# Side-chain changes in a nanobody against a Ferrovibrio ferritin-like protein

Our target is a ferritin-like domain-containing protein from Ferrovibrio.

Target sequence: MANESLHDLLVADLQYLYFADRQLKKAFPKFARAATSDSLKRLCEEGVEYTAERLERLETVFDALDVNPRAKTSHGMKGLIEEARQVAEKDLASGVKDAALLAAIQRISHYGIASYGTAAAYADAVGEKKAARILAKSLREKKEADEEMTEMAETEINPAALEGEDEEYE

Starting nanobody, numbered sequentially along the chain: QVQLVESGGGLVRTGGSLRLSCAASGSILSSNSVKWYRQAPGLQREWIATIFKGGSTNYASSVEGRFTGSRENEETVYLYLNNLEPEDTAVYYCEVRIYSESKAYWGQGTQVTVSS

Here is the predicted structure of the unmutated complex.
């Protein structure tokens, strides 16, 4: 009912993103405390600031559309954040915990990549060029951060988790 | 070994501008994200900017809109500091983390002093 046009879909997706990034900003400090790897701790600490910047951009996009910023609960993102929170609270060996936590964060990031990509495409299609440019900037940043998370996983975190497994079994 | 060298700091008046450089030989800067930090006297080191490998940038809220990071070439990254205020007085550092080594590399820092 509320999503009867592409413009309505754009507004709804922006409201889901606003919810998602607000929740993620609150969650990153807990993830940072749960992480053992210095690289992963820093990723989570920087995540607070990166997410705050994206929230400011979303407010600018809402202003450009002449729509009041409003969060709509995203059940998908809420579930992904809860899974990451549960990993953060698990009693796991520190290397395995870091690997599980990074994977959970990366799944959250991919939700954002899909959602920002969709919103940017909607904004472009309906002729909202300023909104589309702002959303595309956030999308590019998330894609680059995703590539960095993959490198961290493959070359640092996952190898370290294998070493921790050996130590635990001794 | 990896060596990062910051330069471009100095004394500037409130409202002034500076351009900081982070230089390293080889592909270290082009193959990795480059991060900028600063440390004011008596305070902990503060993250202020990330210049991703692909060139996108992200900033701490305290500097957003005033600072701009960019890549010049394979061996040089810039941080443009505009509309400087006394609170920006600090030693500024660039950092590269190489994940396969589990190691962060830092420069020596460059002093920025903003006078009233």

Every structure and binding outcome here is a computed prediction, with no measurement behind it.

## Step 1: K35R+F52V

We begin with K35R+F52V in the binder, and predicted binding is much weaker. In the starting design, K35 in CDR1 forms a salt bridge with target E46, while F52 in CDR2 rests against target Y50, E144 and A145. The variant cannot be placed reliably, so its contacts are unknown. Losing the aromatic ring may be costly, but we cannot separate the two changes. The starting sequence remains our working design.

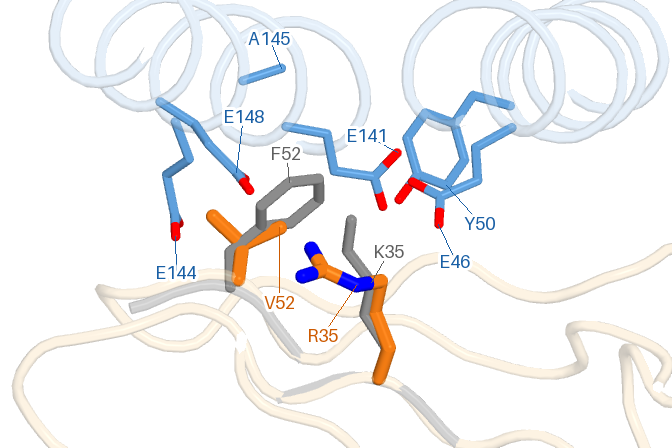
K35R+F52V laid onto the earlier design's pose near target E46, Y50, E144 and A145, with old side chains gray, new ones orange and target residues blue. Each close-up shows one of several predicted models, with close polar atoms joined by dashes; the text follows the consensus of the predictions, so the two can differ.

## Step 2: K35R+T50H

K35R+T50H is predicted to strengthen binding. Arginine keeps the salt bridge to target E46 and adds one to target E148, although it sits near the target's positive R42. In CDR2, histidine preserves threonine's packing and hydrogen bond with target Y50 and also bonds to target E148. Elsewhere, binder R97 loses its salt bridge to target D38. Better pairing with the glutamates plausibly outweighs that loss, and both changes enter the working design.

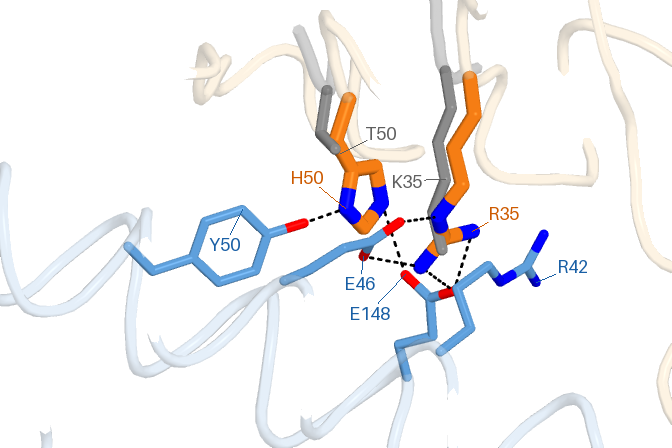
K35R+T50H beside target R42, E46, Y50 and E148.

## Step 3: S33I+R35K

With S33I+R35K, predicted binding is weaker. Both CDR1 changes remove a polar link to target E148: isoleucine merely touches it where serine makes a hydrogen bond, and lysine bridges only to target E46. New bonds from binder H50 to target E46 and binder R97 to target D38 apparently do not compensate. We keep neither change.

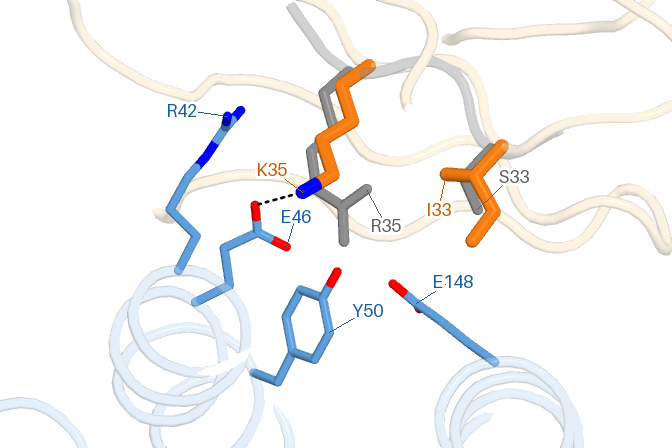
S33I+R35K with target R42, E46, Y50 and E148.

## Step 4: S33D+Y99W

Next comes S33D+Y99W, which is predicted to weaken binding greatly. Aspartate replaces serine's hydrogen bond with a negative charge beside target E148. In CDR3, tryptophan covers the same residues as tyrosine and makes a backbone hydrogen bond to target T155, but loses the bond to target E148, as does binder H50. Repulsion and lost partners around that glutamate are a likely cause, though neither change is isolated. We drop both.

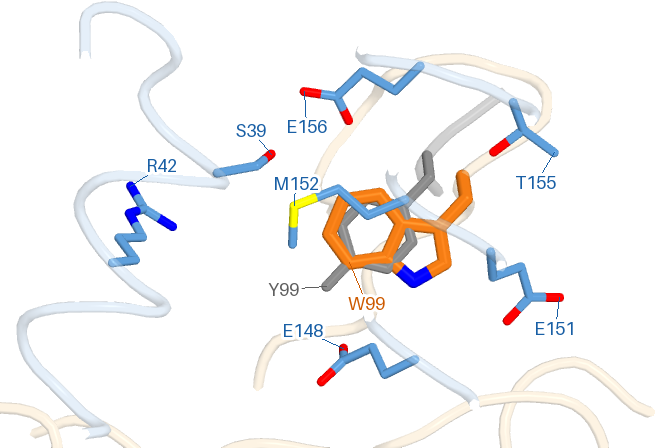
Y99W among target S39, E148, E151, M152, T155 and E156.

## Step 5: H50T

Reverting one position with H50T leaves predicted binding about the same. Threonine keeps the hydrogen bond to target Y50, without histidine's packing there or its bond to target E148. Notice that this variant differs from the start only by K35R, which suggests that arginine supplies most of the gain in step 2. The working design retains H50.

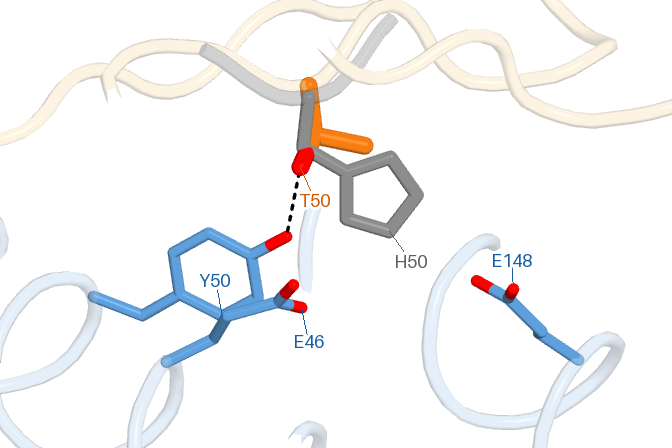
H50T next to target E46, Y50 and E148.

## Step 6: F52M+S102Y

Predicted binding is much weaker with F52M+S102Y. Methionine still touches target E144 but trades target A145 for target Y50. In CDR3, tyrosine keeps serine's contact with target E156 and extends to target A160. A flexible chain may be a poor substitute for the flat ring at binder position 52, though the bulkier residue at 102 could also contribute. Neither goes forward.

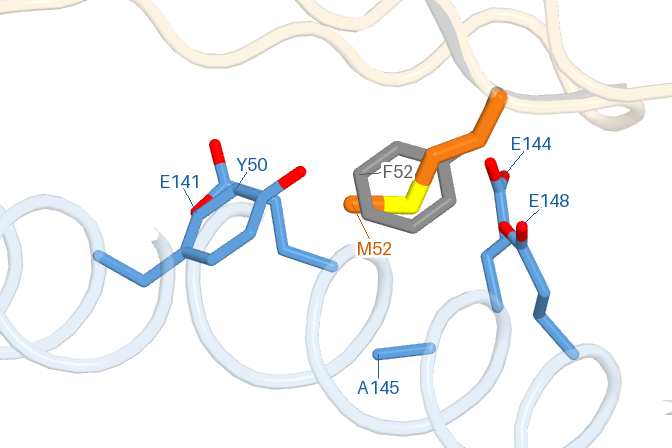
F52M against target Y50, E144, A145 and E148.

## Step 7: Y99H

Y99H on its own is predicted to weaken binding. Tyrosine spreads across target S39, E148, E151, M152 and E156 and hydrogen bonds to target E148. Histidine keeps that bond and adds one to target E156, yet its packing shrinks to target E151 and M152. Broad coverage seems to matter more here than an extra hydrogen bond, and Y99 stays.

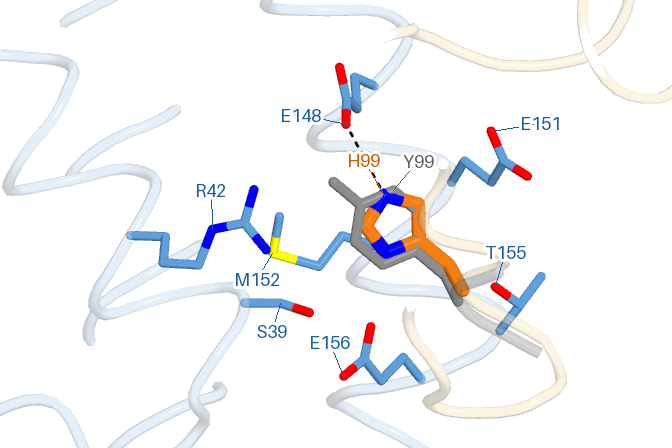
Y99H surrounded by target S39, E148, E151, M152 and E156.

## Step 8: E95I+R97H

For the CDR3 pair E95I+R97H, predicted binding is weaker. Binder E95 forms a salt bridge with target R42, whereas isoleucine finds no lasting contact. Histidine at 97 stays against target S39, relieves arginine's like-charge encounter with target R42, and hydrogen bonds to target R42 and E156. Those contacts look helpful, so the lost salt bridge is the likelier cost, though this pair cannot prove it. We set both aside.

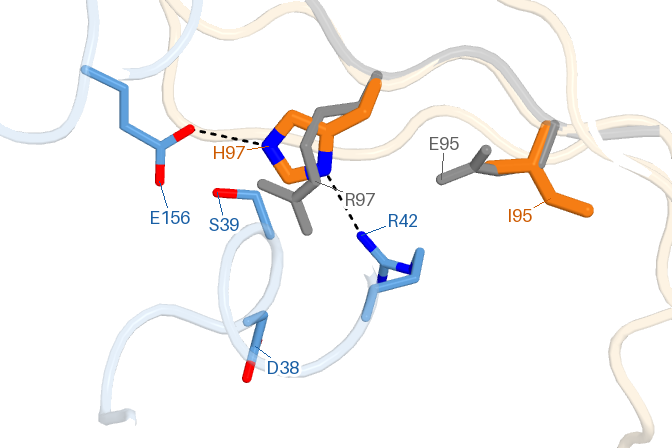
E95I+R97H near target D38, S39, R42 and E156.

## Step 9: Y99N

Y99N is predicted to weaken binding sharply. The small amide only grazes the surface that tyrosine covers, and the hydrogen bond to target E148 disappears. Binder F52 gains contact with that glutamate, evidently too little to compensate. Together with the milder loss for histidine, this points to a need for a large ring at position 99. We keep tyrosine.

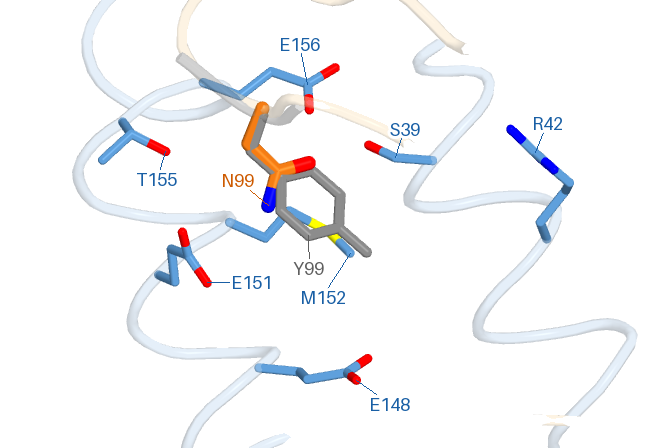
Y99N with target S39, E148, E151, M152, T155 and E156.

## Step 10: G54K

With G54K in CDR2, predicted binding is essentially unchanged. Glycine makes only glancing contact with target E144. Lysine lies against it, forms a backbone hydrogen bond to it and adds a salt bridge to target E147. The new contacts bring no evident benefit, perhaps because ordering and desolvating a flexible lysine offsets the attraction. The working design keeps G54.

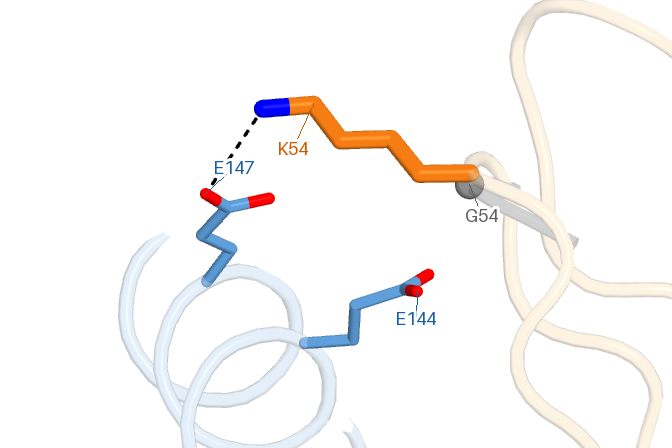
G54K beside target E144 and E147.

## Step 11: S56R

S56R, also in CDR2, makes predicted binding much weaker. Serine sits against target E141 and hydrogen bonds to target E144 through both backbone and side chain. The arginine variant yields no trustworthy binding geometry, so we can only infer that it is too bulky for this close approach, however suitable its charge looks. S56 remains.

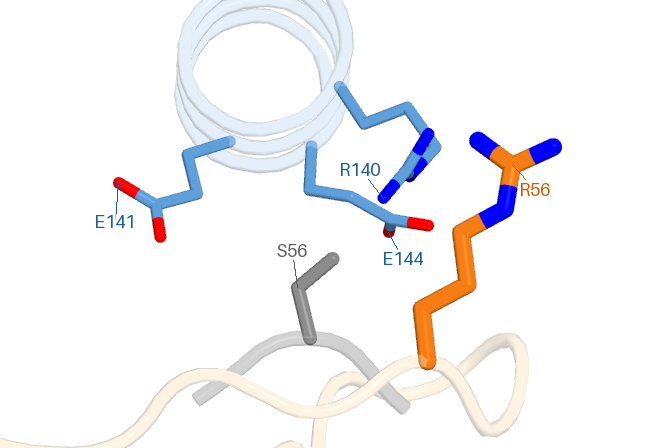
S56R near target R140, E141 and E144.

## Step 12: K53G

Removing a side chain with K53G is predicted to weaken binding greatly. This CDR2 lysine forms a salt bridge with target E151, while glycine loses it and only brushes target E144. Unlike the bridge added in step 10, this one appears important, although glycine may also loosen the loop. We retain K53.

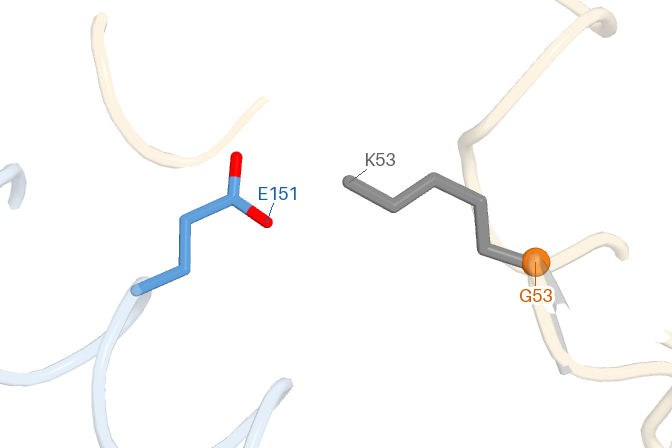
K53G opposite target E151.

## Step 13: S102P

After S102P, predicted binding is weaker. Serine and proline both lie against target E156, so the contacts do not explain the difference. Proline restricts the backbone and removes its amide hydrogen, which might disturb the shape of CDR3. Serine stays in the working design.

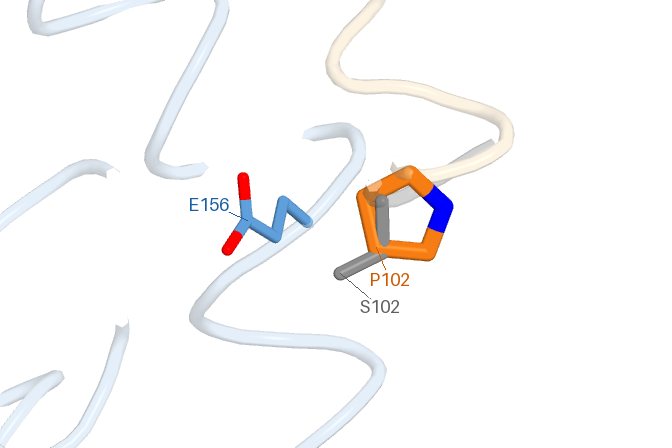
S102P alongside target E156.

## Step 14: R97Y

With R97Y, predicted binding is stronger. Arginine hydrogen bonds to target S39 but presses its positive charge against target R42. Tyrosine gives up that bond, still rests on target S39, and adds packing and a hydrogen bond with target E156. Elsewhere, binder H50 gains a hydrogen bond to target E46, and the backbone of binder Y59 gains one to target E53. A neutral ring probably helps by both easing repulsion and covering more surface. We carry R97Y forward.

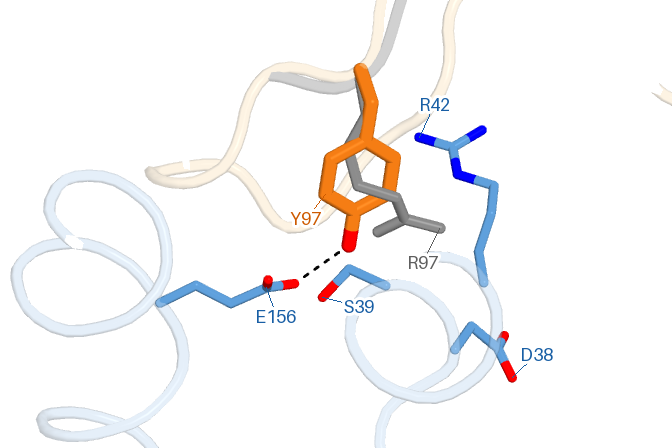
R97Y among target D38, S39, R42 and E156.

## Step 15: N58W

N58W in CDR2 is predicted to strengthen binding. Asparagine touches target Y50 and hydrogen bonds to target E53 and E141. Tryptophan exchanges those bonds for packing across target L43, E46, Y50 and A145, a patch with nonpolar surface suited to a large ring.

Its neighbours adjust too. Binder H50 and F52 gain packing with target E46 and E148, respectively. Binder R35 loses its bridge to target E148, and target Y50 loses its packing with binder W47 and its hydrogen bond to binder H50. Burying the patch seems worth these losses, and W58 joins the working design.

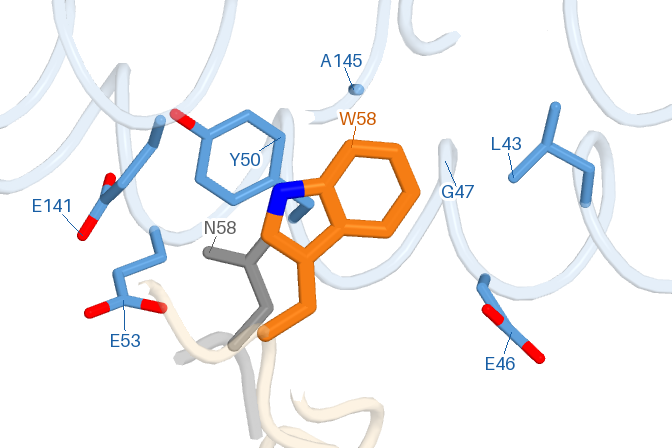
N58W with target L43, E46, Y50, E53, E141 and A145.

## Step 16: F52H

Predicted binding becomes much weaker with F52H. Phenylalanine now spans target E144, A145 and E148, whereas histidine confines its packing and hydrogen bonds to target E144. The backbones of binder G54 and G55 lose their own bonds to that glutamate. Despite gains elsewhere, including a restored bridge from binder R35 to target E148, the smaller polar ring appears to unsettle CDR2. We keep F52.

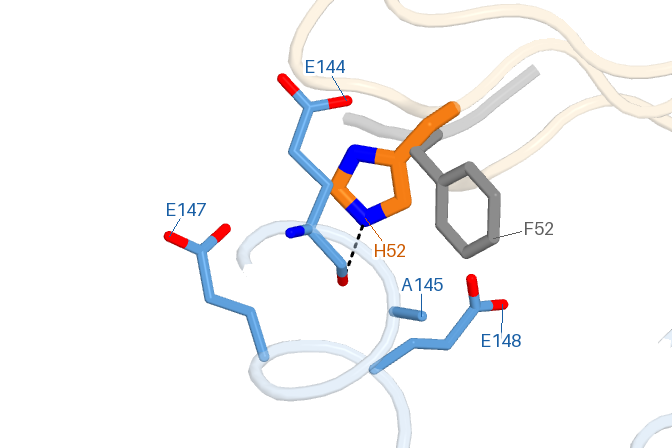
F52H against target E144, A145, E147 and E148.

## Step 17: S56A

S56A makes little difference to predicted binding. Alanine loses the side-chain hydrogen bond to target E144, but preserves the backbone bond and the packing with target E141 and E144. Compare this with arginine in step 11: small size seems to matter more than the hydroxyl. The working design keeps serine.

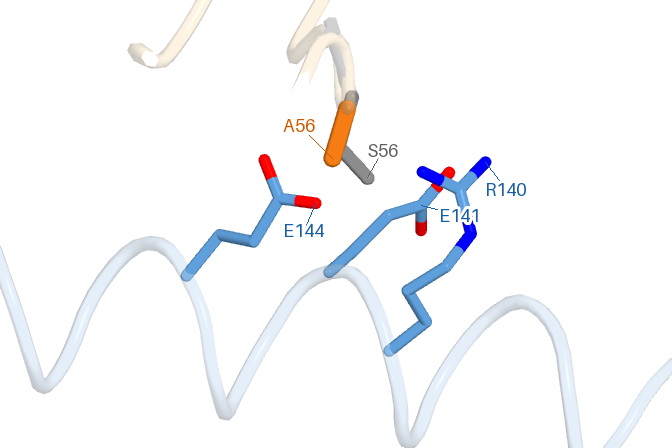
S56A beside target R140, E141 and E144.

## Step 18: F52Y

F52Y adds just a hydroxyl, and it is predicted to weaken binding greatly. Tyrosine contacts target E144, A145 and E148 as phenylalanine does, so its own contacts do not explain the loss. Around it, binder R35 and H50 lose packing with target E46, and binder S56 with target E144, while the contacts lost elsewhere in step 15 return. Accommodating the hydroxyl may shift the interface unfavorably. Phenylalanine stays.

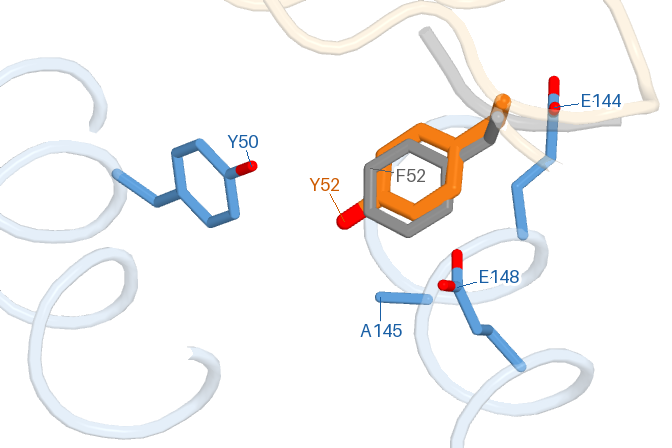
F52Y near target Y50, E144, A145 and E148.

## The design with K35R+T50H+N58W+R97Y

The best design overall comes from step 15 and carries K35R+T50H+N58W+R97Y. Its predicted binding is much stronger than that of the starting nanobody, and its interface is modelled with confidence.

Final sequence: QVQLVESGGGLVRTGGSLRLSCAASGSILSSNSVRWYRQAPGLQREWIAHIFKGGSTWYASSVEGRFTGSRENEETVYLYLNNLEPEDTAVYYCEVYIYSESKAYWGQGTQVTVSS

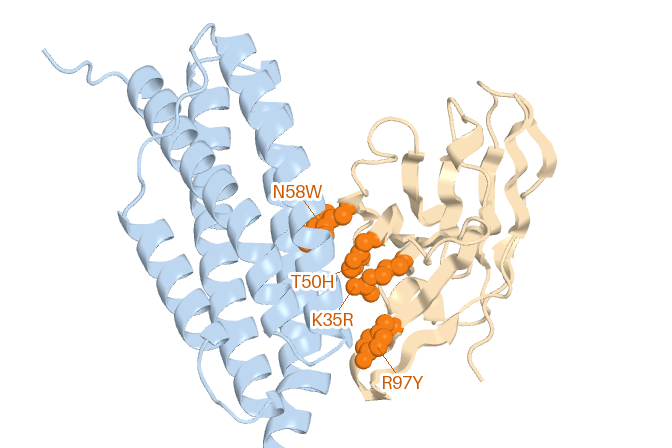
The whole final complex, with the target pale blue, the binder pale orange and the side chains of K35R+T50H+N58W+R97Y as orange spheres.

So what does this target want from a binder? Its helical face is rich in glutamate, yet the predictions favor aromatic coverage together with a few well-placed charges. Binder W58 covers the patch around target L43, Y50 and A145, binder Y97 spans target S39 and E156, and binder Y99 lies across the surface around target M152. At binder position 52 they favor phenylalanine, since even histidine and tyrosine fare much worse.

Among the binder's polar residues, the predictions favor R35 facing target E46 and K53 facing target E151. Binder S33 beside target E148 and binder E95 beside target R42 also look worth keeping, though that evidence comes from paired changes. Binder position 56 suits a small residue, either serine or alanine, while position 50 accepts histidine or threonine and position 54 accepts glycine or lysine.

The predictions argue against smaller side chains at binder position 99, polar rings at 52, arginine at 56, glycine at 53 and proline at 102. They also suggest avoiding a negative charge at 33 or a positive one at 97, where each meets a like charge on the target.